# Design review: a minibinder for a DUF6471 domain

This site on a DUF6471 domain-containing protein from Alteromonadaceae poses a problem of mixed chemistry. Its helices present methionine, leucine and alanine alongside arginines and lysines, so a binder must cover a greasy surface while accommodating the charges around it. All structures and outcomes here are computed, and none rests on a binding measurement.

Target sequence: MDPQESINNRIALEPYKLAVKRYIRAMMMLKGVKYEDLSDALASRGIVIKAGNLRSKINKGMIATDLFIALIEILDVQQTAMVDILKLLDQSSENS

Starting binder, 90 residues: MSREEFEELLDDPPAARRLFRRLLRRLSGSRPTGSPLFRRAAEIYGYDPDALSEEEAEEAREQILDFFQFAFTNKNREARRILRELVEAD

The binder meets the site mainly through helices 3 and 4. Each trial mutates the working design, meaning the best so far, and is compared with it. Residues belong to the binder unless marked as the target's.

## Helices 3 and 4 across the site

Trial 1 makes T73->M in helix 4, where threonine rests against target K87, L88 and Q91. Predicted binding is reduced. Methionine keeps only the latter two contacts, and Y45 loses its hydrogen bond to target R25. The longer side chain may fit poorly here and shift the binder.

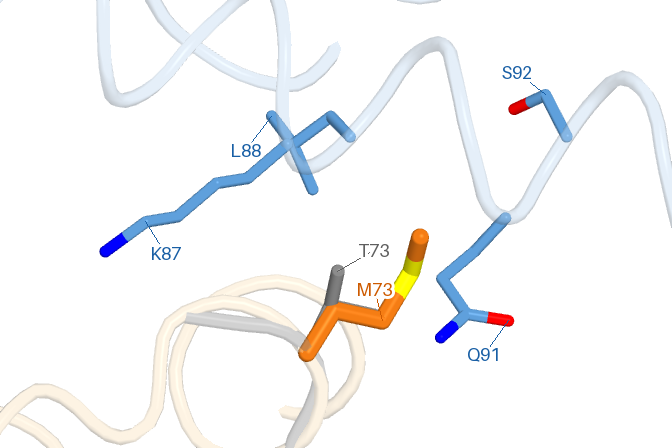
T73->M beside target K87, L88, Q91 and S92, with the old side chain gray, the new one orange and target residues blue. Each close-up shows one of several predicted models, with close polar atoms joined by dashes; the description keeps to bonds found in a majority of the models.

Trial 2 combines R40->Y, E62->K, F67->V and E78->R. R40 hydrogen-bonds to the backbone of target M29 and L30, and the E62 backbone to target R25. F67 covers target A26, M29 and L30, the last of which E78 also touches. The set is predicted to be severely damaging. No reliable pose emerges, so the individual effects cannot be read.

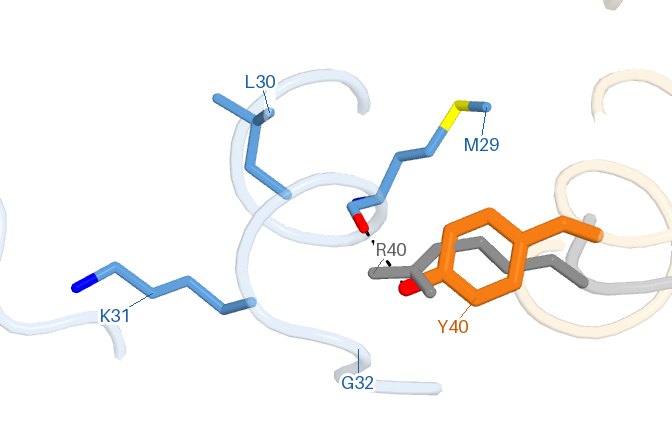
R40->Y with target M29, L30, K31 and G32.

Trial 3 makes I44->L, E59->R, Q69->H and I82->V. I44, in helix 3, lies against target M28, M29 and Y35 and shares a backbone hydrogen bond with that tyrosine; the others only graze the target. The variant comes out far behind in the prediction. L44 largely withdraws, R40 loses its backbone bonds, and R59 sits near the like charge of target R55. Loosening of helix 3 and repulsion may outweigh the new contacts from H69 and V82.

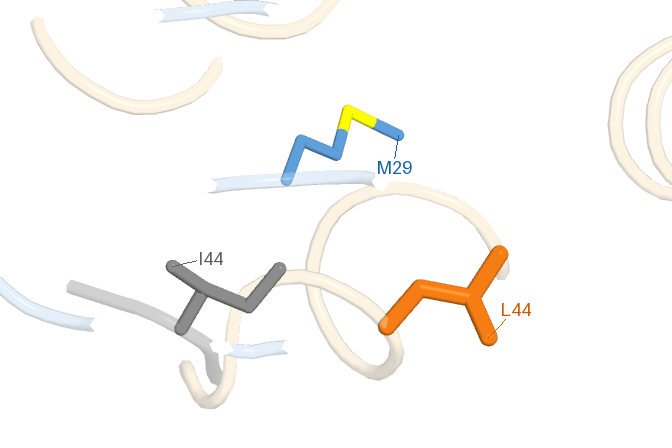
I44->L near target M29, with the old binder laid onto the new pose.

Trial 4 changes the same isoleucine alone, with I44->Y. This is predicted to be damaging. Tyrosine finds no stable contact, and R40 again loses its backbone bonds, suggesting that the ring cannot be accommodated without displacing helix 3.

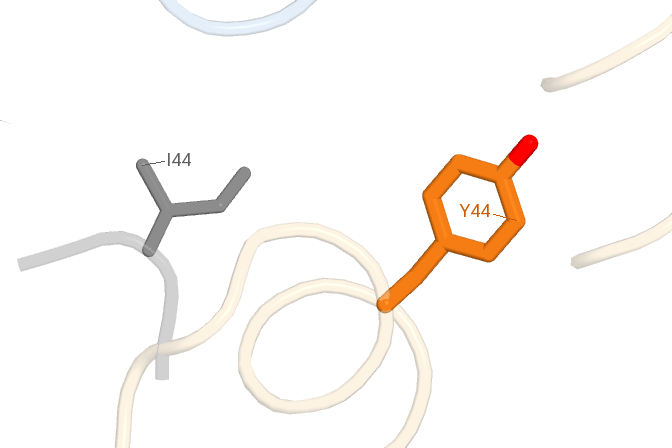
I44->Y, with the old binder laid onto the new pose.

Trial 5 groups E43->A, S53->D, T73->S and N74->D. E43 brushes target K34, S53 has no steady partner, T73 meets target K87, L88 and Q91, and N74 hydrogen-bonds to target D84. Predicted binding is reduced. S73 retains little contact, D74 puts negative charge beside target D84, and R40 lets go. Repulsion is a plausible contributor, though it is not isolated.

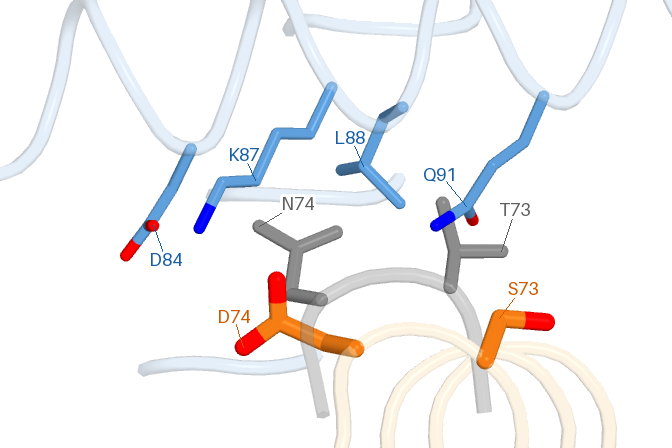
N74->D and T73->S with target D84, K87, L88 and Q91.

## The hydrophobic center

Trial 6 applies F67->V alone, replacing the helix 4 ring that covers target A26, M29 and L30. Predicted binding is sharply reduced. Valine reaches the same residues, but hydrogen bonds from R40 to target L30 and from Y45 to target R25 disappear. The small, branched side chain probably covers the patch less completely.

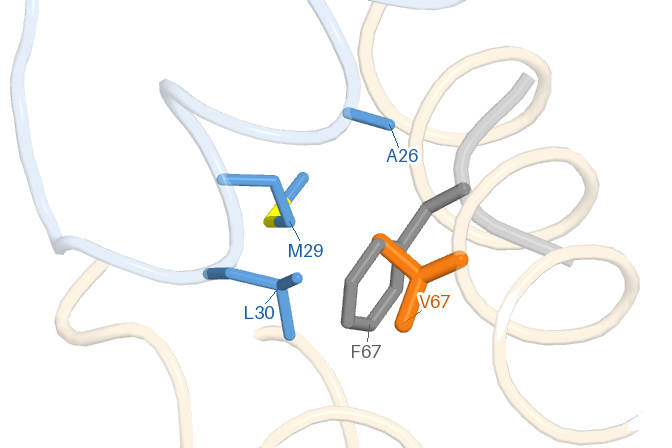
F67->V against target A26, M29 and L30.

Trial 7 makes Q63->M one turn away, where glutamine hydrogen-bonds to target R25 and touches target M29. The mutation is predicted to be advantageous and enters the working design. Methionine gives up the hydrogen bonds, keeps the packing and also reaches target Y35. A flexible nonpolar chain may suit these surroundings better than an amide, which is costly to strip of water.

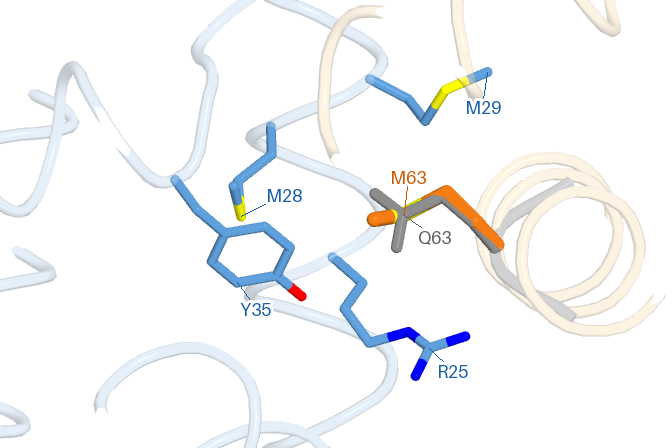
Q63->M among target R25, M28, M29 and Y35.

Trial 8 returns to the ring over target A26, M29 and L30 with F67->M. It comes out behind in the prediction. Methionine misses target A26, and extra packing along helix 3 does not compensate. The breadth of phenylalanine seems to matter as well as its hydrophobicity.

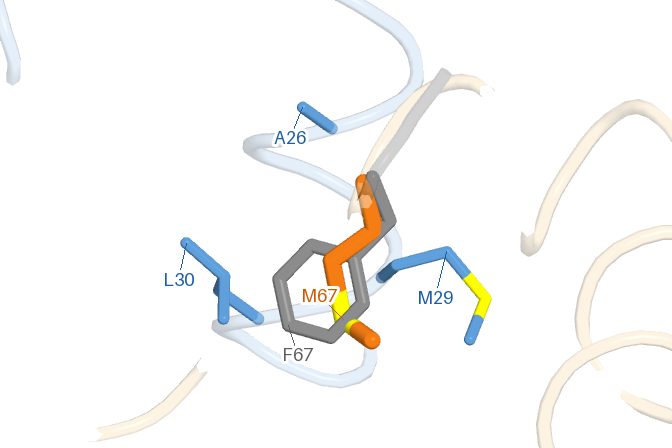
F67->M with target A26, M29 and L30.

## Helix 4 and its flanking contacts

Trial 9 combines E59->D, Q69->L, T73->A and N74->S. E59 and Q69 only skim the target, T73 sits against target K87, L88 and Q91, and N74 hydrogen-bonds to target D84. Predicted binding is improved, and all four mutations are carried forward. L69 lies along target R22, A73 retains target L88 and Q91, and E62 gains a salt bridge to target R25. These contacts may offset the hydrogen bonds lost at position 74, but no single mutation can be credited.

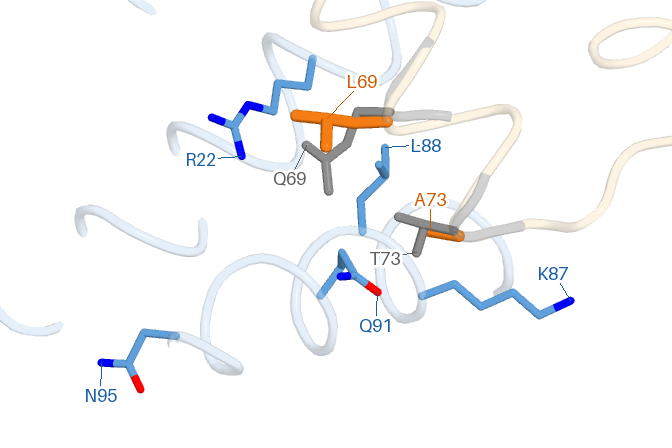
T73->A and Q69->L with target R22, K87, L88, Q91 and N95.

Trial 10 makes N76->D at a loop position that grazes target L30. Predicted binding is essentially unchanged, and the working design keeps N76. Aspartate is just as peripheral, which probably explains the tolerance.

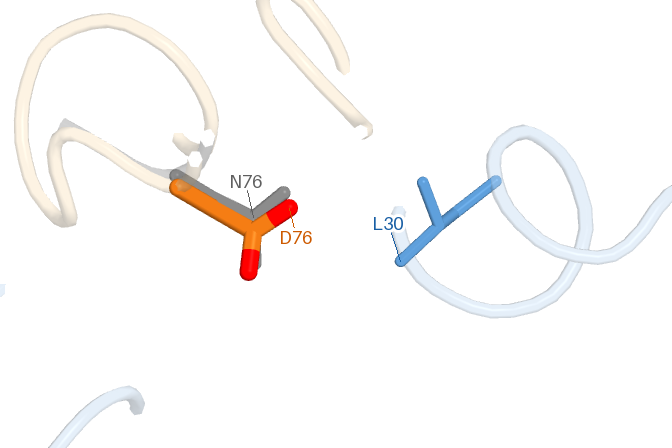
N76->D near target L30.

Trial 11 brings together R40->F, Y47->Q and A79->F. R40 bonds to the backbone of target M29 and L30, while Y47 and A79 lightly touch target R55 and L30, respectively. The combination is predicted to be highly damaging. F79 gains packing against target A26, M27 and L30, but Q47 has no steady contact. F40 still touches target M29 but cannot donate arginine's hydrogen bonds, a likely part of the cost.

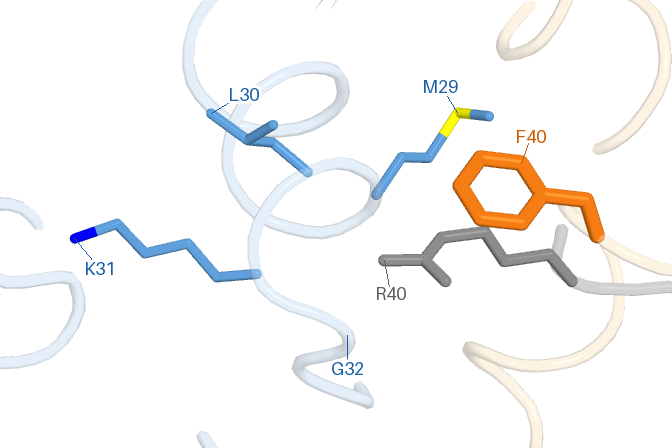
R40->F beside target M29, L30, K31 and G32.

Trial 12 makes R17->F, I44->L, F67->L and L69->A. R17 brushes target S96, I44 contacts target M28, M29, V33 and Y35, F67 covers the central patch, and L69 meets target R22. Predicted binding is reduced. This time L44 stays seated with its backbone bond, so leucine itself can fit there. A69 still touches target R22, F17 has no steady partner, and L67 loses target L30. Thinner coverage of the center may again contribute.

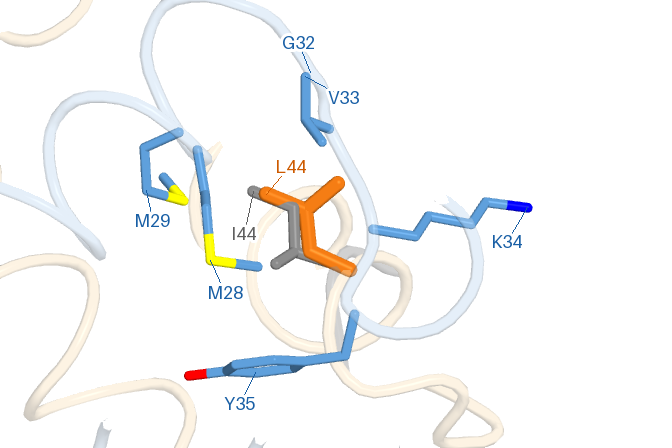
I44->L with target M28, M29, G32, V33, K34 and Y35.

## The rim and the supporting scaffold

Trial 13 combines Y45->S, F72->M and I82->L. Y45 hydrogen-bonds to target R25 and N59 and leans on target Y35 and R55. F72 touches target Q91, and I82, in helix 5, just reaches target L30. The variant comes out ahead in the prediction and becomes the working design. The S45 backbone bonds to target R55, Y47 settles against that arginine, and L82 packs against target L30, while M72 makes little contact. Removing the tyrosine may let the neighboring loop approach, though the mutations are not tested separately.

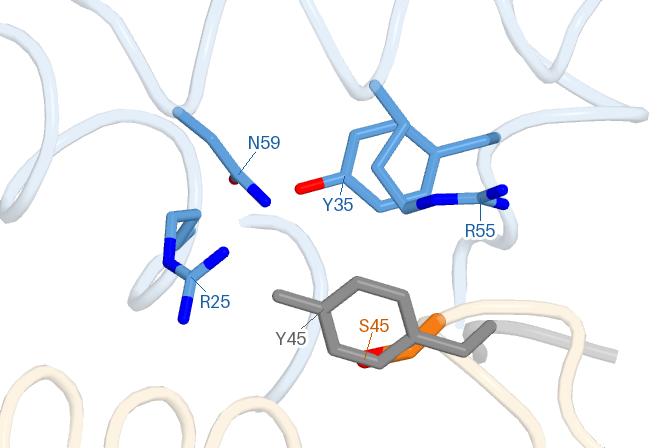
Y45->S with target R25, Y35, R55 and N59.

Trial 14 reverses a charge with E58->R, at a helix 4 position without a steady target contact. The mutation is predicted to be tolerated, with no clear gain, and is not kept. Arginine also finds no partner, so charge here probably matters little.

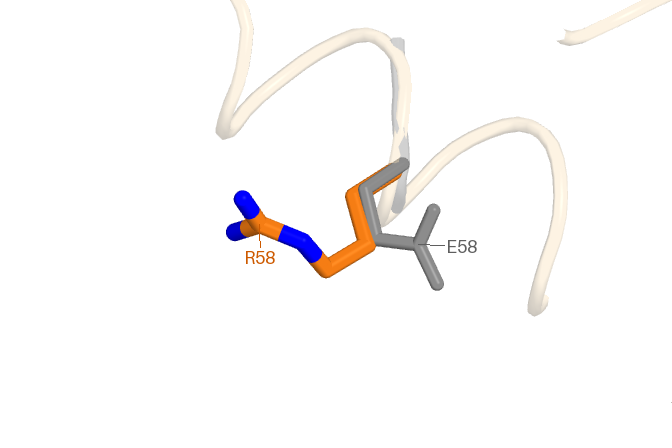
E58->R on the binder.

Trial 15 makes P32->A in a loop, I64->V in helix 4 and R80->Y in helix 5, none of which steadily touches the target. The result comes out behind in the prediction. The new residues also stay clear of the target, while F70 loses contact with target L88. Direct contacts at the mutated positions do not explain the outcome.

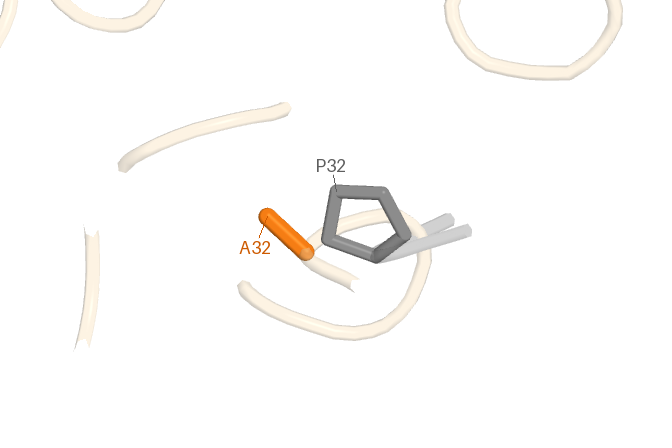
P32->A on the binder.

## The contacts around target M29

Trial 16 combines R40->I, M63->W, F67->I and L82->V. R40 supplies its bonds to the target backbone, M63 contacts target R25, M29 and Y35, F67 covers the central patch, and L82 meets target L30. Predicted binding is greatly reduced. W63 adds target M28, but I40 disengages, I67 misses target A26, and V82 scarcely reaches target L30. The losses at positions 40 and 67 echo earlier trials and probably contribute.

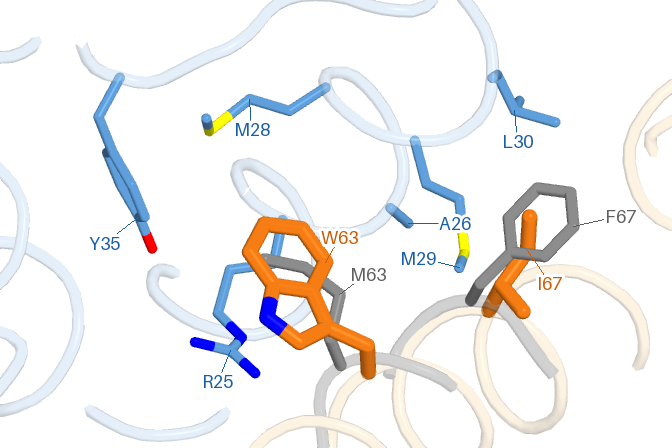
M63->W and F67->I with target R25, A26, M28, M29, L30 and Y35.

## The whole interface

The best design is that of trial 13, carrying Y45->S, E59->D, Q63->M, Q69->L, F72->M, T73->A, N74->S and I82->L. It comes out far ahead of the start in the prediction, with a confidently modelled interface.

Final binder: MSREEFEELLDDPPAARRLFRRLLRRLSGSRPTGSPLFRRAAEISGYDPDALSEEEAEDAREMILDFFLFAMASKNREARRLLRELVEAD

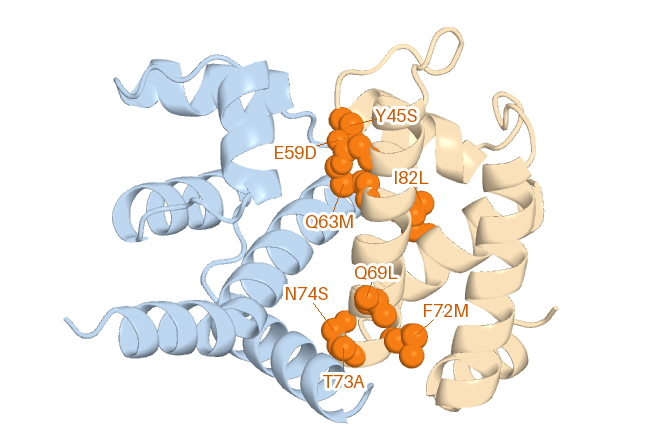
The final complex, with the target pale blue, the binder pale orange and side chains that differ from the start as orange spheres.

The predictions favor a hydrophobic center, with phenylalanine at 67 over target A26, M29 and L30 and methionine at 63 reaching target Y35. Single mutations support both choices. On helix 3 they favor an aliphatic residue at 44 and arginine at 40 to bond with the target backbone, although R40 is only ever replaced alongside other mutations. F70 extends the nonpolar surface, and D66 forms salt bridges with target R22 and R25; neither is varied.

At the edges, grouped mutations point more tentatively to small side chains at 45 and 73 and leucines at 69 and 82. The predictions argue against shrinking F67, placing tyrosine at 44 or methionine at 73, and combinations that remove the R40 hydrogen bonds or set like charges beside target R55 or D84.